The target is the transcription antitermination protein NusB from Piscirickettsiaceae: MKVNPNLSHRTLARQLAIQSLYQHEIAGTPWIELERQAMERPEFDKIDQNLYRNAVRYITAHRDELDAFYKPYLDRAFSLIDPIERSILRLGTWELTQTPEVPYRTVIDEAVELAKDFGAEESYKYINAVLDKVAEQVRQAEKAASNH

The starting binder is a 125-residue nanobody: QVQLQESGGGLVQAGGSLRLSCAASGRTSSIASWGWFRQAPGKEREFVATIFRRSDFTYYTDSVKGRFTISRDNAKNTVYLQMNSLKPDDTAVYYCAARVSSRGGNSFSEHMDYWGQGTQVTVSS

Structure prediction before any mutation:
């Protein structure tokens, strides 16, 4: 499916956010330095900058809270989920819980595409299944209405 | 099933430059990211640089920032490490690695699935 031109700015922001969150997880880089490095990238003027900043600032400060939403639906120990897949789950969970104006299907579809781009082979199926369960929990009204 | 073959190592004078290559074969379309690592005599293997297959994201250990550049050619399934301003402390066996599957872990090396055999880089003073 072709990405809507308006969605490409938000899709690019999600891609950059995942890269920053991965660096945060592996190297411990604080959010202010992540933001500074992101602003130096030539594509920064082409992304949804508010989405990027809001995601990175919130997620780096609330990892444990976000992890609590999706951990019950994991089929393996949290330590066996690679840092890049953890970052995708956190971003998706952040969007599902903190940006209700974004349709839950859009959040999940974007997370699946991130998993195809950055994740291990077949991880997108796992990401889809886990975030669908989170959406059942935190987007109940929206999911019920979409089944109409 | 991926095989990695490093090349381009050798002896170089301090201040010089060297370019390492890592050619991948087998199921190379499954590679999600690449890494360069090095192991000096008597030391543990350490992370040097990483690059993703479908992104411009790169990350470098502090001691090589500004001197080393990782790059890739996806059509050739090859990753490169351009090493400039080399120092005797850069002397090591350099390993290429590739991430294909989710293995977990909290470090760059812990989630790499495949490793090359290494290429020696020696920097003389």
């Amino acid at each position: 499916m072709k990405v809507n031109p308006n969605l490409s700015h938000r899709t690019l922001a999600r891609q950059l956010a995942i890269q920053s969150l991965y660096q945060h997880e592996i190297a411990g880089t604080p959010w202010i330095e992540l933001e500074r490095q992101a602003m130096e990238r030539p594509e920064f003027d082409k992304i949804d900058q508010n989405l990027y900043r809001n995601a990175v600032r919130y997620i780096t400060a609330h990892r444990d809270e976000l992890d609590a939403f999706y951990k019950p639906y994991l089929d393996r120990a949290f330590s066996l989920i690679d840092p890049i897949e953890r970052s995708i789950l956190r971003l998706g969970t952040w969007e599902l819980t903190q940006t209700p104006e974004v349709p839950y299907r859009t959040v999940i579809d974007e997370a699946v595409e991130l998993a195809k781009d950055f994740g291990a082979e077949e991880s997108y199926k796992y990401i889809n299944a886990v975030l669908d369960k989170v959406a059942e929990q935190v987007r109940q009204a929206e999911k019920a209405a979409s089944n109409h | 099933q991926v095989q990695l073959q490093e090349s381009g190592g050798g002896l170089v004078q301090a201040g010089g430059s060297l370019r390492l290559s890592c050619a991948a074969s087998g199921r190379t379309s499954s590679i999600a990211s690449w890494g360069w690592f090095r192991q000096a005599p008597g030391k543990e293997r350490e992370f040097v640089a990483t690059i993703f297959r479908r992104s411009d994201f790169t990350y470098y250990t502090d001691s090589v920032k500004g001197r080393f550049t990782i790059s890739r050619d996806n059509a050739k399934n090859t990753v490169y490490l351009q090493m400039n301003s080399l120092k005797p402390d850069d002397t090591a066996v350099y390993y290429c690695a590739a991430r294909v599957s989710s293995r977990g872990g909290n470090s760059f090396s812990e989630h790499m699935d495949y490793w090359g055999q290494g290429t020696q880089v020696t920097v003389s003073s």

The site on NusB comprises a helical face running from Gln19 to Ala27, a polar stretch around Asp82, and a helix end and loop from Asp117 to Glu121. The nanobody meets it with its binding loops, CDR1, CDR2 and CDR3. Numbering is sequential along each chain and follows no antibody scheme. All structures and outcomes here are computed, not measured. Each design is compared with the baseline, the best design so far.

In this model, glutamate in place of Phe108 appears to leave the nanobody far worse at binding. In the baseline, this CDR3 ring rests against target Tyr22 and Ile26. The mutant cannot be placed reliably, plausibly because a carboxylate is costly to bury against such a hydrophobic patch.

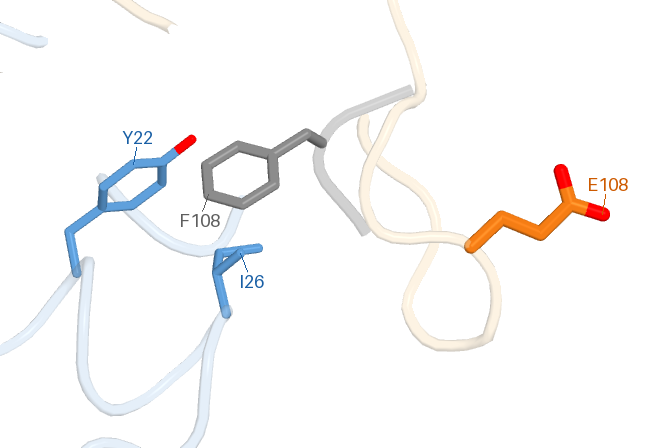
Glutamate (orange) in place of Phe108 (gray), overlaid on the earlier pose, with target Tyr22 and Ile26 (blue). Dashes in these pictures mark polar contacts in a single prediction; the description keeps to bonds found in a majority of the models.

With asparagine in place of Phe52, predicted binding deteriorates sharply. This CDR2 phenylalanine lies among target Tyr22, Ile84 and Phe118. No dependable arrangement emerges for the mutant, whose small polar amide probably cannot cover that nonpolar surface.

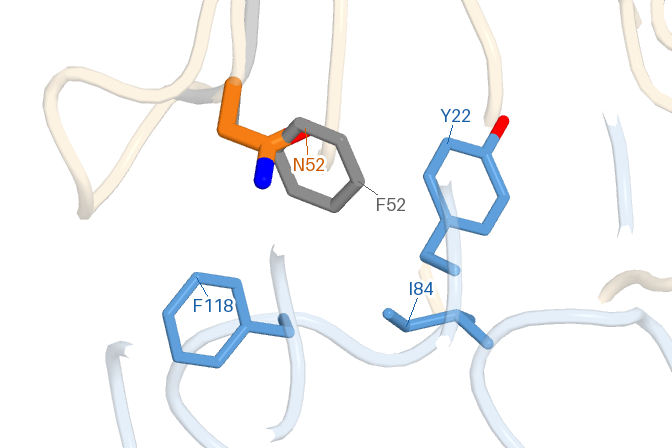
Asparagine in place of Phe52, overlaid on the earlier pose, with target Tyr22, Ile84 and Phe118.

Judged against the baseline, the design with isoleucine in place of Ala32 has a far looser predicted hold. The CDR1 alanine only grazes target Gly119. The mutant's placement is uncertain, but a branched side chain may need more room than exists here.

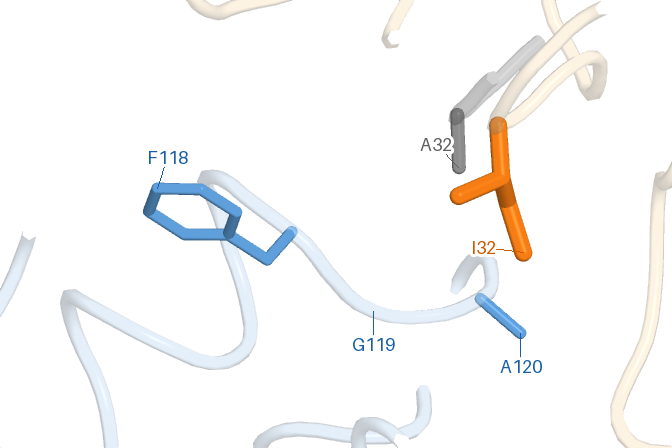
Isoleucine in place of Ala32, beside target Phe118, Gly119 and Ala120.

With tryptophan in place of Phe57, the interface is expected to become stronger. Both rings lie against target Gln19 and Tyr22 from CDR2, and the larger indole may cover them more fully. Binder Asp56 also gains a hydrogen bond to the backbone of target Lys2. This design becomes the baseline.

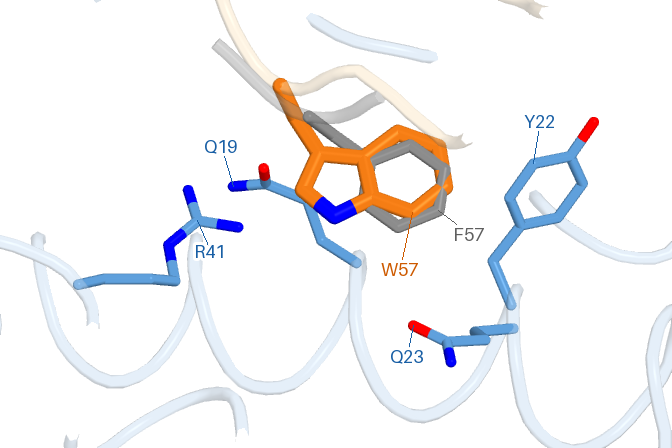
Tryptophan in place of Phe57, with target Gln19, Tyr22, Gln23 and Arg41.

Put lysine in place of Arg103 and threonine in place of Ser107, and the nanobody ends up a stronger predicted binder. In CDR3, residue 103 still hydrogen-bonds through its backbone to target Asp82, and residue 107 still only brushes target Ile26. The bond from binder Asp56 to target Lys2 disappears. These contacts do not explain the gain, and neither mutation can be credited alone. Both are carried forward.

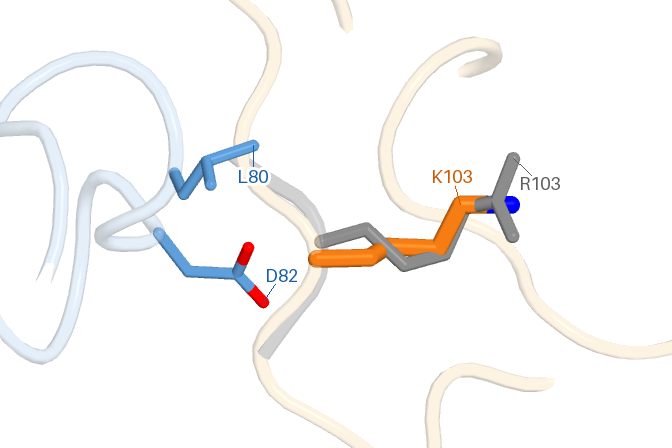
Lysine in place of Arg103, near target Leu80 and Asp82.

In this model, phenylalanine in place of Arg27 and histidine in place of Tyr59 appear to make binding far worse. CDR1 loses its salt bridge to target Glu121, and the new phenylalanine finds no lasting partner. In CDR2, histidine keeps the tyrosine's contact with target Gln23 but not with Ala27. Either loss could matter.

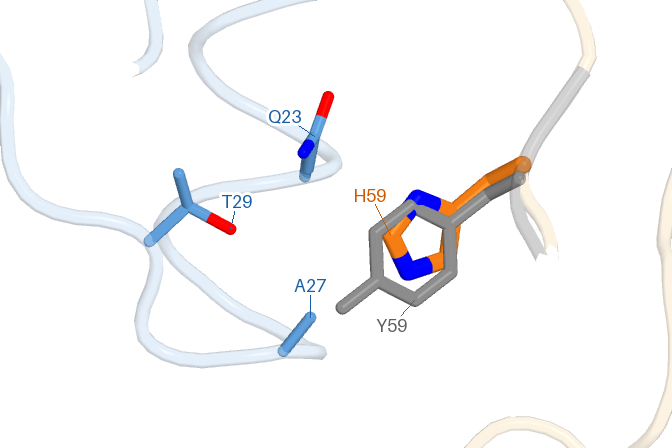
Histidine in place of Tyr59, with target Gln23, Ala27 and Thr29.

With phenylalanine in place of Trp57 and serine in place of Thr107, predicted binding deteriorates greatly. The baseline tryptophan now reaches target Gln23 as well as Gln19 and Tyr22, whereas phenylalanine misses Gln23. Either residue at 107 merely skims target Ile26. Reduced aromatic coverage fits the earlier result at position 57, although this pair does not isolate it.

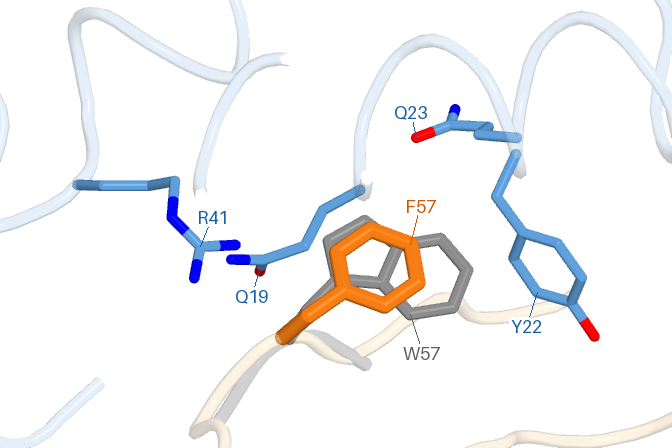
Phenylalanine in place of Trp57, with target Gln19, Tyr22, Gln23 and Arg41.

Against the baseline, the design with aspartate in place of Ser102 and alanine in place of Gly104 has a much looser modelled hold. The serine hydrogen-bonds to the backbone of target Asp82, while the glycine backbone bonds to target Leu80 and Asp82. The mutant has no trustworthy placement. Aspartate may be repelled by target Asp82 and Glu85, and alanine may restrict a CDR3 shape that glycine allows.

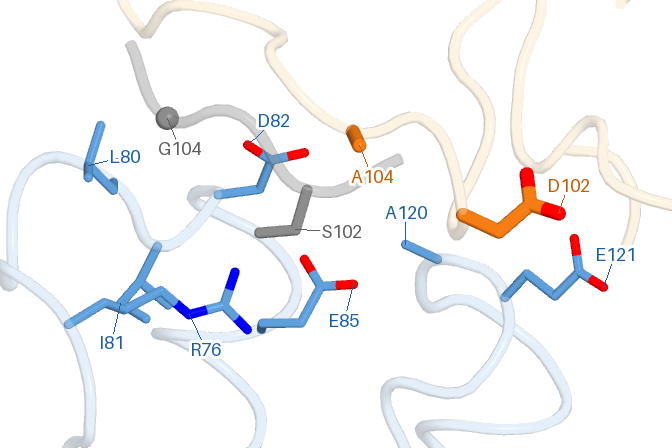
Aspartate in place of Ser102 and alanine in place of Gly104, overlaid on the earlier pose, near target Leu80, Asp82 and Glu85.

With serine in place of Arg27 and tyrosine in place of Gly104, the interface is expected to become far weaker. The mutant's contacts cannot be assigned. Serine cannot form the salt bridge to target Glu121, and tyrosine may crowd the loop where it meets target Leu80 and Asp82, but the two effects are not separable.

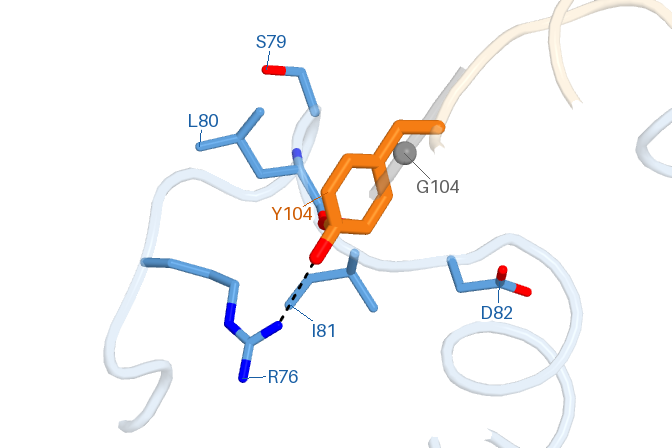
Tyrosine in place of Gly104, near target Ser79, Leu80 and Asp82.

Put threonine in place of Ser101, and the result is a stronger predicted binder. Both residues make only glancing contact with target Asp82 and Ala120, and binder Ser102 stops packing against Asp82, so the contacts offer no clear reason. A side chain branched at its beta carbon might steady CDR3. This design becomes the baseline.

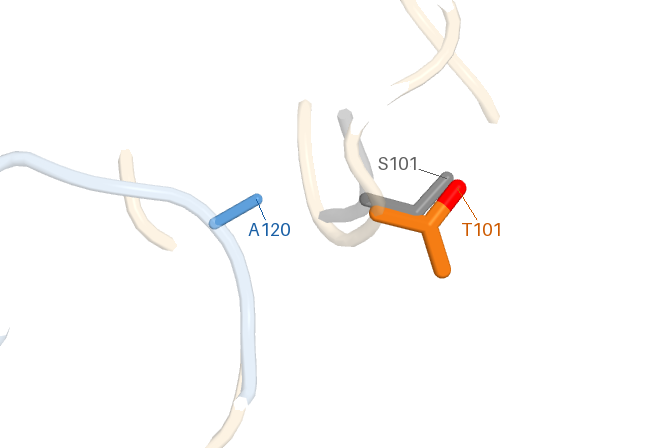
Threonine in place of Ser101, beside target Ala120.

In this model, glycine in place of Asp56 and glutamate in place of Phe108 appear to leave a far poorer binder. Position 56 trades a faint contact with target Arg41 for one with Met1. Glu108 stays against target Tyr22 and Ile26 and even hydrogen-bonds to Tyr22, which probably does not repay burying a charge. In CDR2, Trp57 replaces Ser55 as hydrogen-bond partner of target Gln19, Phe52 loses contact with that glutamine, and Arg54 no longer packs against target Asp117.

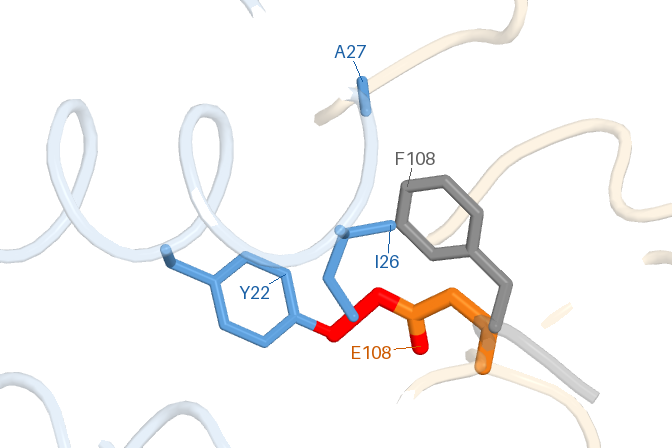
Glutamate in place of Phe108, with target Tyr22, Ile26 and Ala27.

With isoleucine in place of Ala32 on the current baseline, predicted binding again falls steeply. Where alanine grazes target Phe118 and Gly119, isoleucine presses on both and on Ala120. Meanwhile, binder Val100, Ser102 and Gly104 lose hydrogen bonds to target Glu121, Leu80 and Asp82, respectively. Added bulk in CDR1 seems to dislodge CDR3, so more local contact need not mean a better interface.

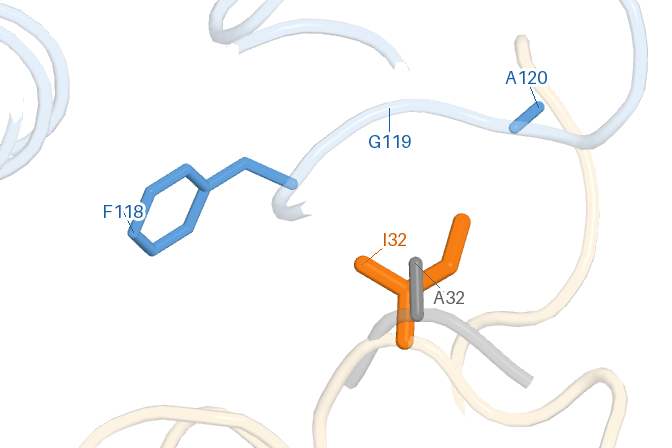
Isoleucine in place of Ala32, with target Phe118, Gly119 and Ala120.

Relative to the baseline, the design with threonine in place of Ser102 and aspartate in place of Phe108 has a far looser predicted grip. The serine bonds to target Glu85 and the backbones of Leu80 and Asp82, a network that an added methyl might disturb. Aspartate brings charge to the position facing target Tyr22 and Ile26. No reliable mutant structure is available, and either mutation may be responsible.

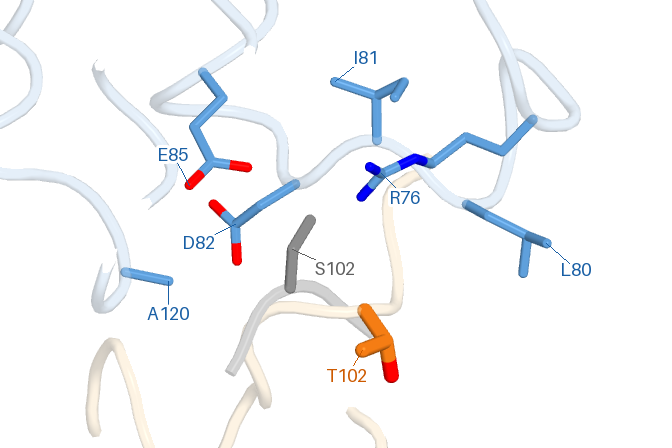
Threonine in place of Ser102, near target Leu80, Asp82 and Glu85.

With methionine in place of Phe52, the interface is expected to become neither stronger nor weaker. Methionine keeps the ring's current contacts with target Gln19, Tyr22 and Phe118. Set beside the asparagine result, this suggests that hydrophobic bulk matters more here than aromaticity. The baseline retains phenylalanine.

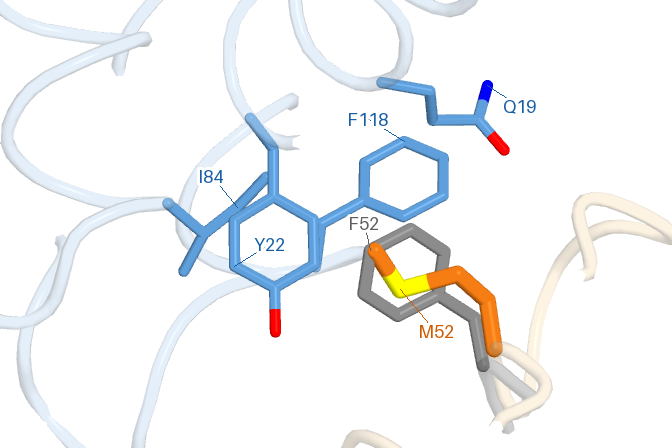
Methionine in place of Phe52, with target Gln19, Tyr22, Ile84 and Phe118.

Put leucine in place of His111, and the nanobody ends up a weaker predicted binder. This CDR3 histidine both touches and hydrogen-bonds to target Tyr22. Leucine additionally reaches target Ile26, Asp82 and Pro83 but cannot make that bond. Binder Ser102 and Gly105 also lose bonds to the backbones of target Leu80 and Ser79. The wider packing apparently fails to compensate.

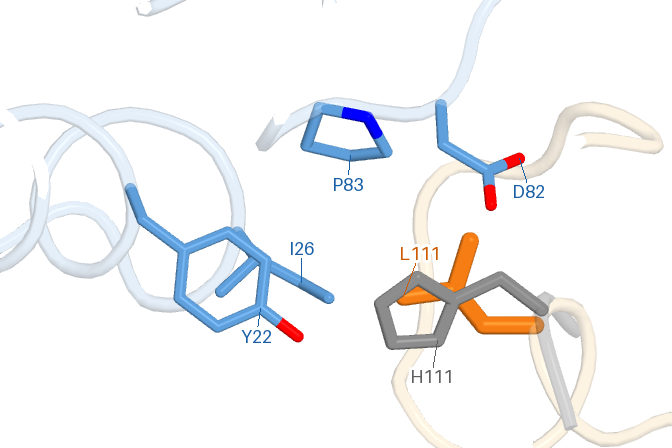
Leucine in place of His111, with target Tyr22, Ile26, Asp82 and Pro83.

In this model, glutamate in place of Phe108, now alone on the current baseline, appears to make binding far worse. The ring that covers target Tyr22 and Ile26 is gone, and no convincing complex emerges. The gains made elsewhere do not seem to make it dispensable.

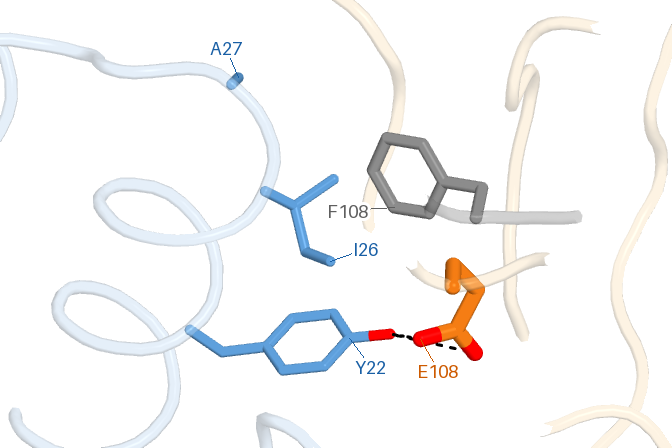
Glutamate in place of Phe108, beside target Tyr22, Ile26 and Ala27.

With alanine in place of Ser55, predicted binding deteriorates. Alanine preserves this CDR2 position's contact with target Phe118 but lacks the hydroxyl that bonds to target Gln19. Binder Ser102 also loses its bond to the backbone of target Leu80. The hydroxyl therefore seems useful, perhaps partly by positioning the loops.

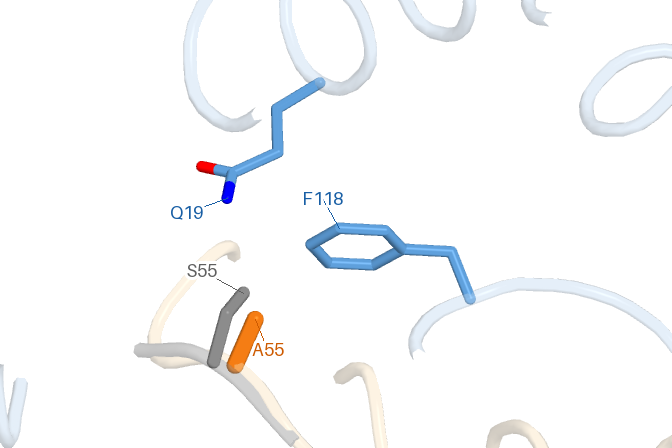
Alanine in place of Ser55, with target Gln19 and Phe118.

Judged against the baseline, the design with isoleucine in place of Ala32 and alanine in place of Ser55 has a far looser computed hold. Both positions border target Phe118, and the mutant cannot be positioned with confidence. Each mutation is unfavorable alone, so crowding probably combines with loss of the bond to target Gln19.

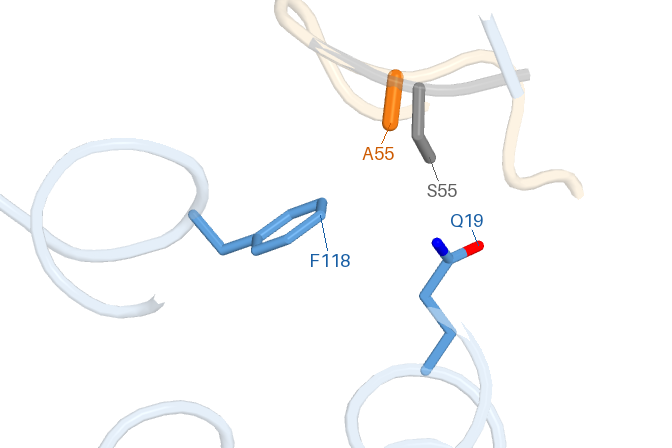
Alanine in place of Ser55 in the paired design, near target Gln19 and Phe118.

The best design overall carries Trp57, Thr101, Lys103 and Thr107 and is predicted to bind far better than the starting nanobody, with a confidently modelled interface: QVQLQESGGGLVQAGGSLRLSCAASGRTSSIASWGWFRQAPGKEREFVATIFRRSDWTYYTDSVKGRFTISRDNAKNTVYLQMNSLKPDDTAVYYCAARVTSKGGNTFSEHMDYWGQGTQVTVSS

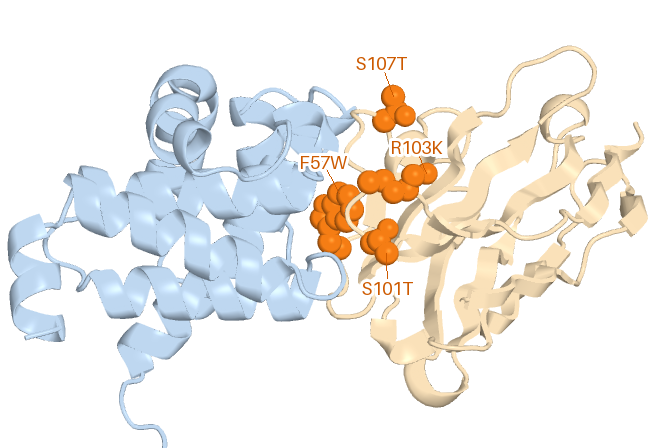
The final complex, with NusB pale blue, the nanobody pale orange and the mutated side chains as orange spheres.

The predictions favor a binder that covers target Tyr22 and its surroundings with large hydrophobic side chains: phenylalanine at binder position 108, tryptophan at 57, and phenylalanine or methionine at 52. Beside these, they favor the hydrogen-bonding side chains of binder Ser55 and His111 over the nonpolar replacements tried.

Along the polar stretch around target Asp82, the preferred CDR3 bonds largely through its backbone, with Thr101 next to the small Ser102 and Gly104. Binder Arg27 pairs with target Glu121, and binder Tyr59 covers target Gln23 and Ala27. Support for binder positions 27, 59, 102 and 104, like that for Lys103 and Thr107, comes only from paired mutations. The predictions argue most clearly against negative charge at binder position 108, a small polar residue at 52 and added bulk at 32, and more generally against gaining packing at the expense of the CDR3 hydrogen bonds.